Designing a minibinder against a plasmid pRiA4b ORF-3-like protein

The target, a plasmid pRiA4b ORF-3-like protein from Yersiniaceae, has this sequence: MKIYVIKIAVRGVSPMVWRRLRIAADTSLAALHFIFQIVQGWGDDYLHQFHIHGKDFGISYEGGIGFPDNPFRLVIDDFAFDAGDRFTYEYNFFGHWVHDIRVEVIHEDSMLRTPFCMSGHGMLGFRAHFPEKCHPMSKKH

The starting design is a 63-residue minibinder: EELAENLERILRRAAKSGLSPEDIIQLFLLIQQMFPDVLEVSISFDEETGKFKISIKDKKESQ

The predicted pose of the binder on its target:
């Protein structure tokens, strides 16, 4: 199974709020939206959008911003990312909660669970289970 | 409290969206994976309506 390891980080927040996720290559953008909401503990209270290769995507809500592409049919692998590639996810109503997403690793492994939160820090990090325990002071002494 | 309400709404919205039942199960499992110590999460299938019944509540006890 083709797997993406991605890091989502909240732009402009200190100390850094981030999550590292393992997702299947066939994860739709719609599913990814819900995955991002879960790992941050949000309730889909605001509009969202993805910005990928100069184009905007997202779930179209009644009376709101419409998107021409169907996010339930577009999967991550459709964008032909390479490791190191980036895109953004914005979630806000009055602010600008922009998230920088970096594709860190793309590999094959049929034994790993997806979606899976591998590690994280900040906000809900102290209330959530992060199996790899990425703490600020976690490097070798 | 807020976390449980937010995540319950997320699963309910996902269940009413264009996501497959498999996608809904995987979102449920992600919630279980991330919050095993703070949330009690259950999902069941209501045969009468053909829809999932979702419940997410705070765990009050630390072990």
């Amino acid at each position: 199974m083709k797997i993406y390891v991605i890091k989502i980080a909240v732009r402009g927040v200190s100390p850094m709020v981030w999550r590292r996720l393992r997702i299947a290559a066939d994860t739709s953008l719609a599913a990814l939206h819900f995955i991002f909401q879960i790992v941050q503990g949000w309730g889909d209270d605001y509009l969202h959008q993805f910005h990928i290769h100069g184009k905007d995507f997202g779930i179209s809500y009644e009376g709101g911003i419409g998107f021409p592409d169907n996010p339930f049919r577009l999967v991550i692998d459709d964008f032909a990312f390479d490791a190191g590639d980036r895109f953004t996810y914005e979630y806000n109503f009055f602010g600008h909660w922009v998230h920088d997403i970096r594709v860190e690793v793309i590999h094959e492994d049929s034994m790993l669970r997806t979606p899976f939160c591998m590690s994280g820090h900040g906000m809900l990090g102290f209330r959530a289970h992060f199996p790899e325990k990425c703490h600020p002071m976690s490097k070798k002494h | 409290e807020e976390l449980a309400e937010n995540l319950e709404r997320i699963l309910r919205r996902a269940a009413k969206s264009g996501l497959s039942p498999e996608d809904i199960i995987q979102l449920f499992l992600l919630i279980q994976q991330m919050f095993p110590d703070v949330l009690e999460v259950s999902i069941s299938f209501d045969e009468e309506t053909g829809k999932f019944k979702i419940s997410i509540k705070d765990k009050k006890e630390s072990q």

The site centers on a target helix carrying Phe34, Ile35 and Ile38. The binder's first helix runs along the target loop from Gly41 to Asp45, while its second reaches the target's Pro115, Phe116 and Cys117. All structures and binding outcomes here are computed, and none has been measured. Each step makes substitutions in the binder and is compared with the working design, meaning the best so far.

The first step puts lysine in place of Leu19, which packs on the target's Ala30, Ala31, Phe34 and Phe72, and isoleucine in place of Leu30, which packs on the target's Ile35, Ile38, Pro115 and Phe116. The pair seems, in the prediction, to diminish affinity sharply and is dropped. The binder shifts: Lys19 only grazes the target's Asn70, and Ile30 loses the target's Ile38 and Phe116. A charge probably suits the greasy patch poorly, though either substitution could contribute.

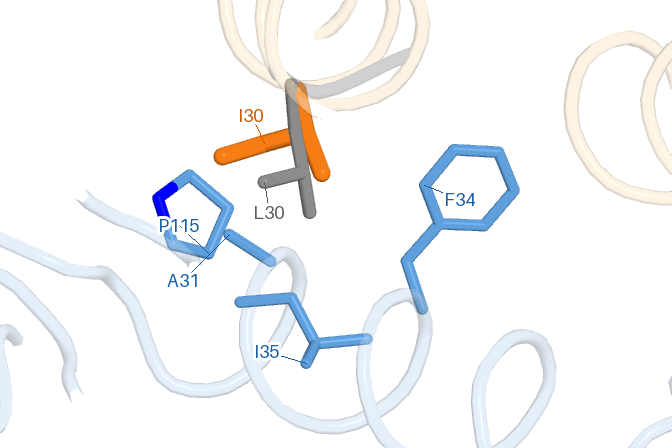
Isoleucine (orange) in place of Leu30 (gray, from the old binder laid onto the new pose), with the target's Ala31, Phe34, Ile35 and Pro115 in blue. These views use one predicted model apiece and draw its polar contacts as dashes; a bond that most other predictions lack is treated as absent in the text.

Next comes methionine in place of Leu7, a first-helix residue resting on the target's Ile38 and Gly41. Under this substitution, predicted affinity hardly moves, and leucine stays. Methionine keeps the same partners, so another flexible hydrophobic side chain apparently serves.

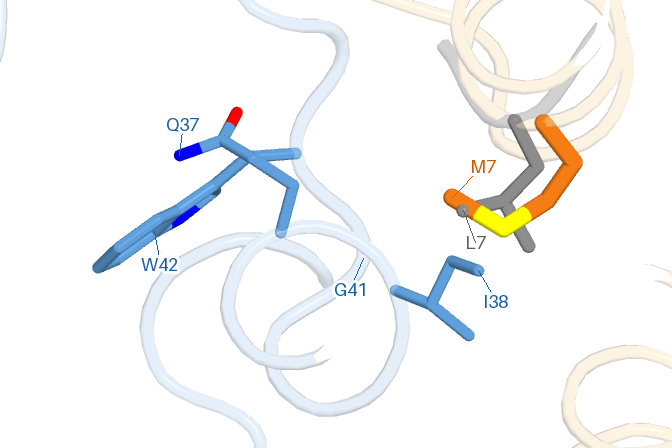
Methionine in place of Leu7, by the target's Ile38 and Gly41.

Step three puts methionine in place of Gln33 and glutamine in place of Phe35. Gln33 packs on the target's Phe116 and hydrogen bonds to its Cys117 backbone, while Phe35, just past the second helix, touches the target's Ala128. If both are made, binding is predicted to be poorer, so neither is kept. Met33 lies against the target's Arg113 and Phe116 but loses the hydrogen bond, and Gln35 finds no lasting partner. Either loss could be responsible.

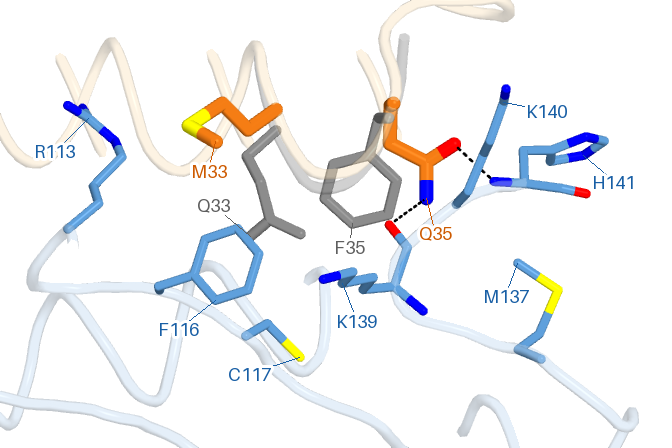
Methionine in place of Gln33 and glutamine in place of Phe35, near the target's Arg113, Phe116 and Cys117.

Step four puts valine in place of Leu7, on the target's Ile38 and Gly41, and leucine in place of Phe35, on the target's Ala128. Against the working design, this variant loses on predicted affinity and is set aside. Neither new residue holds a steady contact, perhaps because both are smaller than those they replace.

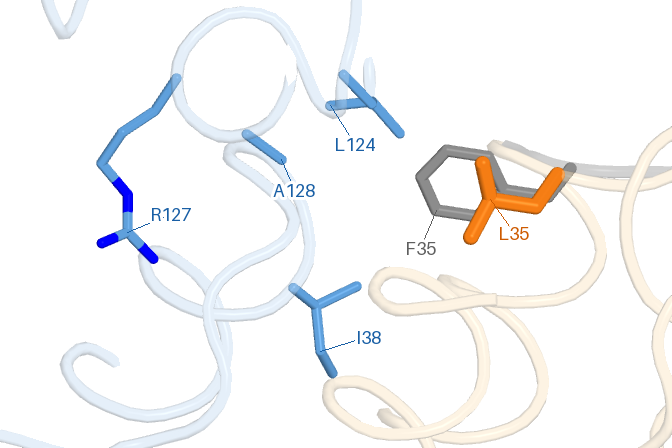
Leucine in place of Phe35, near the target's Ile38, Leu124 and Ala128.

Then come phenylalanine in place of Arg13, which forms a salt bridge and a backbone hydrogen bond with the target's Asp44, and alanine in place of Leu30, seated between the target's Ile38 and Phe116. Carrying both, the binder is expected to attach far less firmly, and they are discarded. No reliable pose emerges. Removing a charge pair and hollowing out a hydrophobic contact could each be costly.

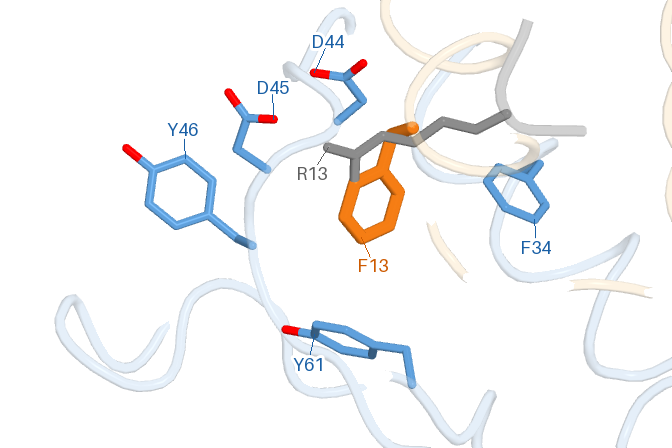
Phenylalanine in place of Arg13, with the target's Asp44, Asp45 and Tyr61.

Step six tries isoleucine in place of Leu30 alone, where leucine touches the target's Ile35, Ile38, Pro115 and Phe116. It seems to diminish predicted affinity, so leucine remains. Ile30 keeps the other partners but loses the target's Ile35. Since the two side chains are isomers, shape likely matters here. The loss is milder than in step one, suggesting that Lys19 did harm of its own there.

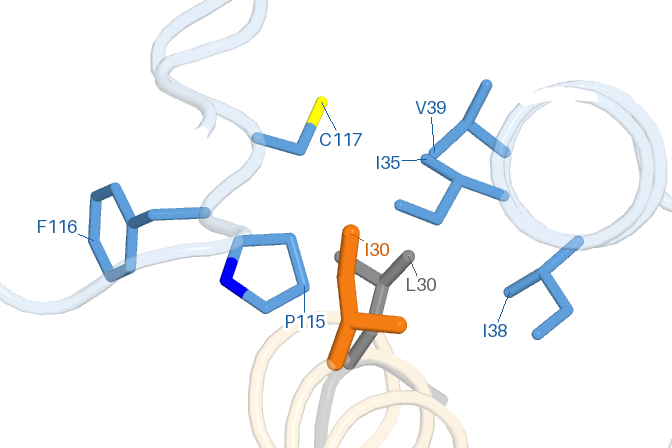
Isoleucine in place of Leu30, among the target's Ile35, Ile38, Pro115 and Phe116.

Step seven puts methionine in place of Ser17, a loop residue touching the target's Phe72, and tyrosine in place of Leu30, in that same hydrophobic seat. Under this pair, computed affinity moves steeply downward, and both are dropped. Met17 adds the target's Ile59 and Tyr61, and Tyr30 keeps leucine's partners while hydrogen bonding to the target's Ile35 backbone. However, the binder's Gln26 comes off the target's Pro115, and its Leu27 off the target's Phe34. The bulky ring may be pushing the second helix away, though it is not tested alone.

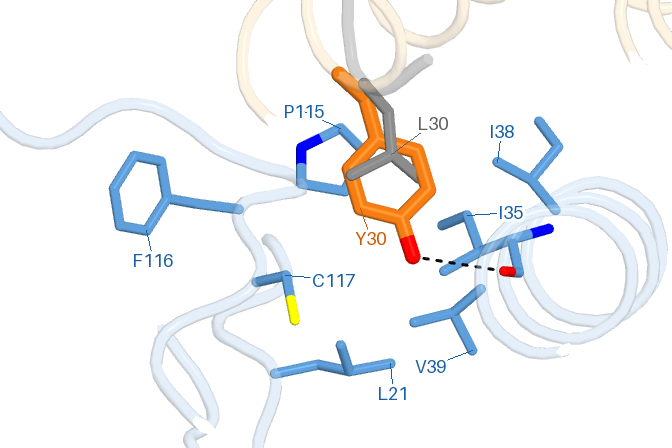
Tyrosine in place of Leu30, among the target's Ile35, Ile38, Pro115 and Phe116.

Next is methionine in place of both Leu19, on the target's Ala30, Ala31, Phe34 and Phe72, and Phe35, on the target's Ala128. If these are made, binding is predicted to be much poorer, and the working design stands. Met19 loses the target's Ala30, and Met35 merely brushes the target's Ile38. Such modest changes do not fully explain so large a drop.

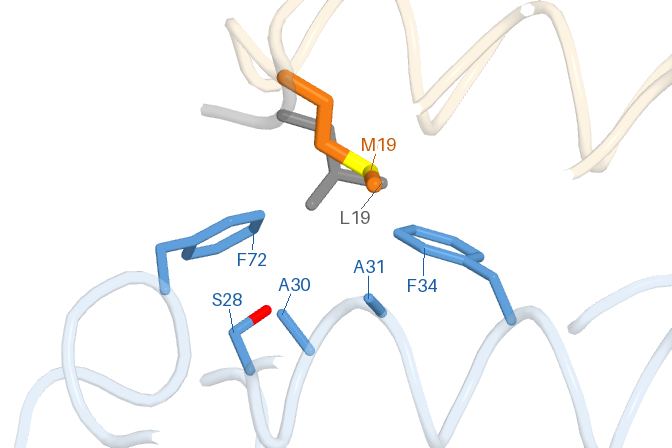
Methionine in place of Leu19, by the target's Ala30, Ala31, Phe34 and Phe72.

Step nine puts proline in place of Glu1, which has no steady target contact. Against the working design, the proline variant wins on predicted affinity and takes over. Pro1 has no steady contact either, so the interface offers no explanation. Proline often sits well just ahead of a helix, but that is only a guess here.

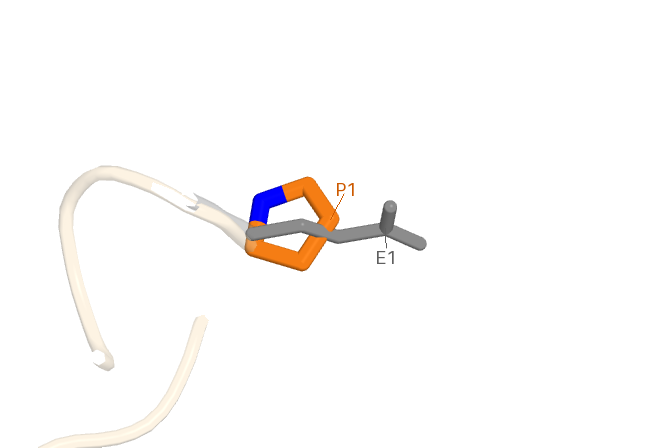
Proline in place of Glu1, with no target residue close enough to draw.

Step ten puts alanine in place of Ile10, which packs on the target's Phe34, Gln37, Ile38, Gly43 and Asp44, and glutamine in place of Ala14, which faces the target's Phe34. Carrying these, the binder is expected to attach much less firmly, so both are rejected. The complex has no dependable pose. Alanine presumably leaves a cavity while glutamine crowds its neighbors, but their effects cannot be separated.

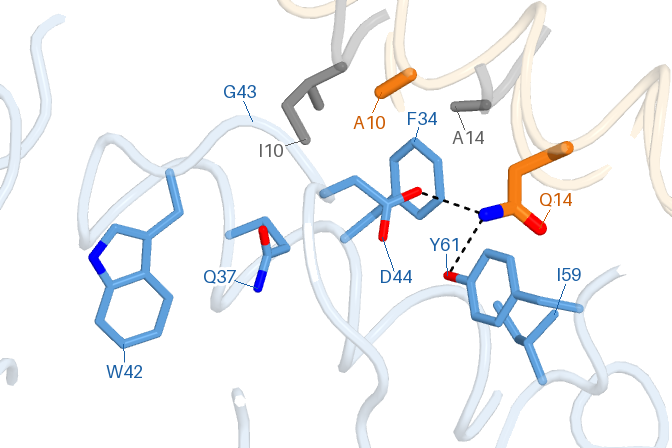
Alanine in place of Ile10 and glutamine in place of Ala14, near the target's Phe34, Gln37 and Asp44.

Next, asparagine goes in place of Arg9, which hydrogen bonds to the target's Gly43 backbone and forms a salt bridge with its Asp45. This seems to leave predicted affinity intact, and arginine stays. Asn9 keeps the hydrogen bond without the salt bridge, suggesting that this charge pair adds little.

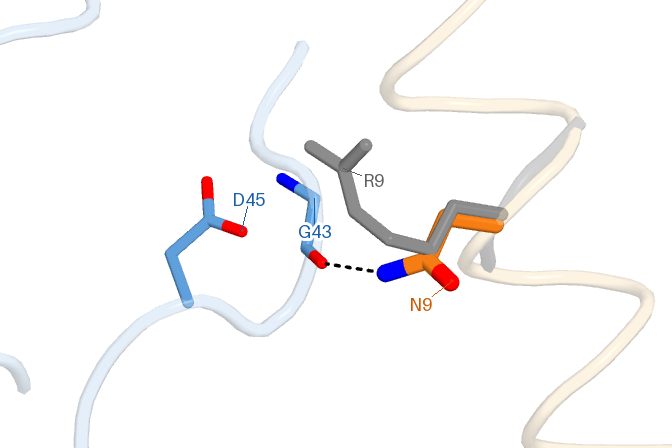
Asparagine in place of Arg9, beside the target's Gly43 and Asp45.

Step twelve puts phenylalanine in place of Glu2, which has no steady partner, and glycine in place of Asn6, which hydrogen bonds to the target's Gly41 backbone and packs on its Trp42 and Gly43. Under these substitutions, modelled affinity moves downward, and neither is kept. Phe2 stays clear of the target, while Gly6 loses the hydrogen bond and most of the packing. Glycine also tends to destabilize helices, making it the likelier cause, though that is unproven.

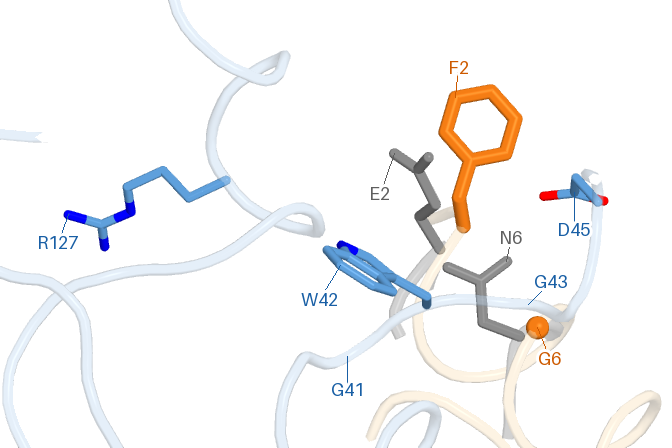
Phenylalanine in place of Glu2 and glycine in place of Asn6, near the target's Gly41, Trp42 and Gly43.

Then comes valine in place of Ala14, against the target's Phe34. If it is made, binding is predicted to be far poorer, so alanine remains. No trustworthy pose is found. This lone substitution suggests there is very little room beside the ring, which would also fit the result with glutamine.

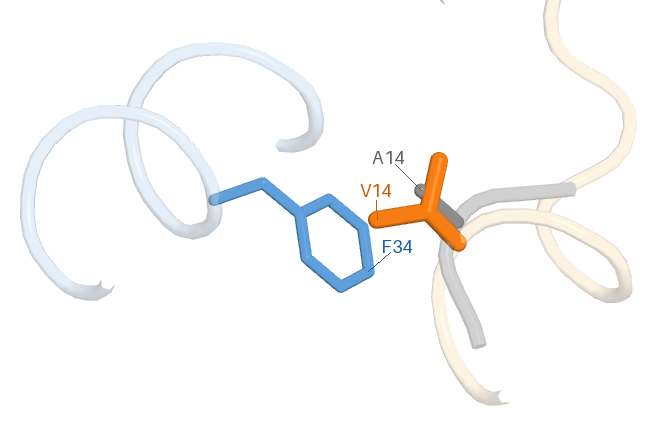
Valine in place of Ala14, laid onto the earlier pose beside the target's Phe34.

Step fourteen puts phenylalanine in place of Leu7, on the target's Ile38 and Gly41, and glutamate in place of Arg13, the partner of the target's Asp44. Against the working design, this variant loses heavily on predicted affinity and is dropped. Its placement on the target is uncertain. Glutamate would be expected to repel the aspartate, and the ring may be too bulky as well.

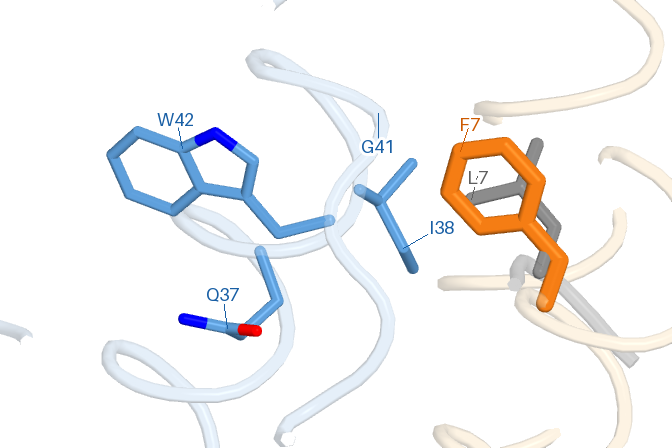
Phenylalanine in place of Leu7, laid onto the earlier pose near the target's Ile38 and Gly41.

Next is glutamate in place of Ser17, which touches the target's Phe72. Carrying it, the binder is expected to attach with about equal firmness, and serine stays. Glu17 keeps that contact and adds the target's Tyr61. The position appears to have room for a longer side chain without profiting from this one.

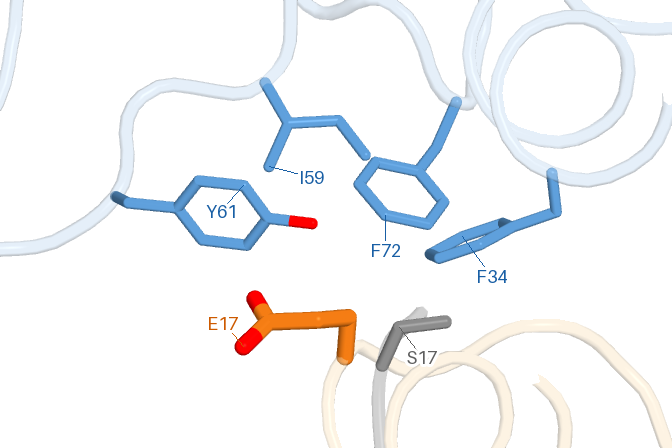
Glutamate in place of Ser17, by the target's Tyr61 and Phe72.

Step sixteen puts isoleucine in place of Arg13, paired with the target's Asp44, and proline in place of Leu19, here on the target's Ala31, Phe34 and Phe72. The pair seems to diminish predicted affinity greatly and is discarded. There is no convincing pose to inspect. Isoleucine cannot form the salt bridge, and proline could distort the loop, so both are plausible causes.

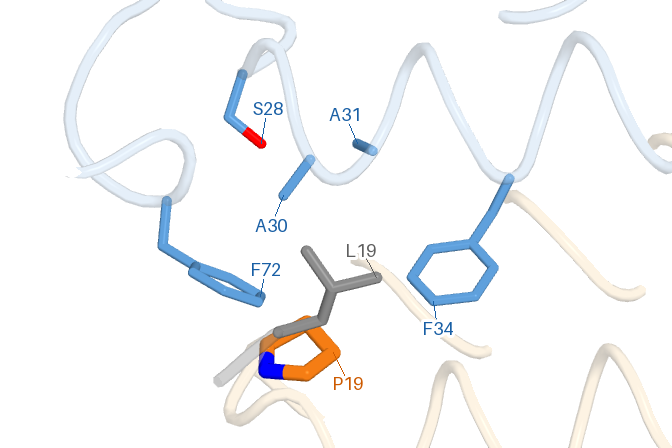
Proline in place of Leu19, laid onto the earlier pose near the target's Ala31, Phe34 and Phe72.

Step seventeen puts threonine in place of Glu2, which has no steady partner, and tyrosine in place of Phe35, which in the working design packs on the target's Leu124. Under this pair, predicted affinity moves upward, and both are kept. Thr2 makes no lasting contact, while Tyr35 hydrogen bonds to the target's Ile38 backbone. Arg13 gains the target's Tyr61 and loses its backbone hydrogen bond to the target's Asp44. Tyrosine's added hydroxyl could explain the gain, but neither substitution is tested alone.

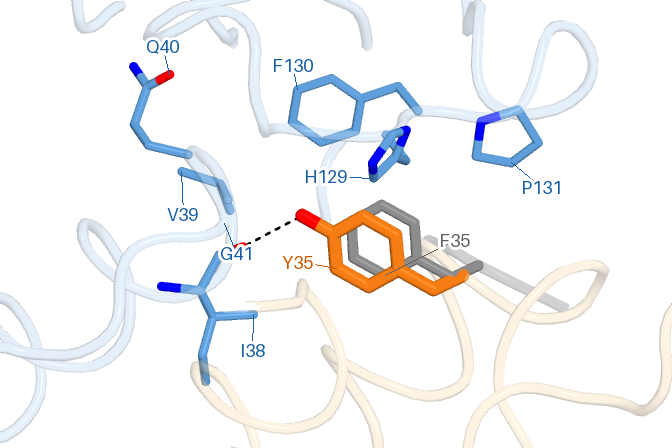
Tyrosine in place of Phe35, near the target's Ile38, Val39 and His129.

The best design overall carries Pro1, Thr2 and Tyr35, has a confidently modelled interface, and is predicted to bind better than the start: PTLAENLERILRRAAKSGLSPEDIIQLFLLIQQMYPDVLEVSISFDEETGKFKISIKDKKESQ

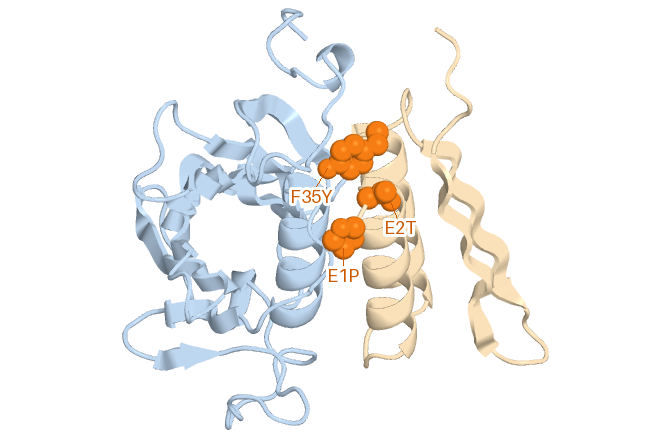
The final complex, with the target pale blue, the binder pale orange and the substituted side chains as orange spheres.

For this target, the predictions favor a closely fitted hydrophobic core over its Phe34, Ile35 and Ile38. On the binder, that means a small alanine at 14, leucine at 30, and leucine or methionine at 7. Ile10 and Leu19 look worth keeping too, although they were only changed alongside other residues.

With that same caveat, the predictions favor polar partners around the core: Arg13 for the target's Asp44, and Asn6, Gln33 and Tyr35 for the target's backbone at Gly41, Cys117 and Ile38. Binder positions 9 and 17 tolerate other polar residues, and proline is favored at position 1. Avoid extra bulk at 14 and reshaping at 30, and be wary of shrinking 10, charging 19 or removing the positive charge at 13.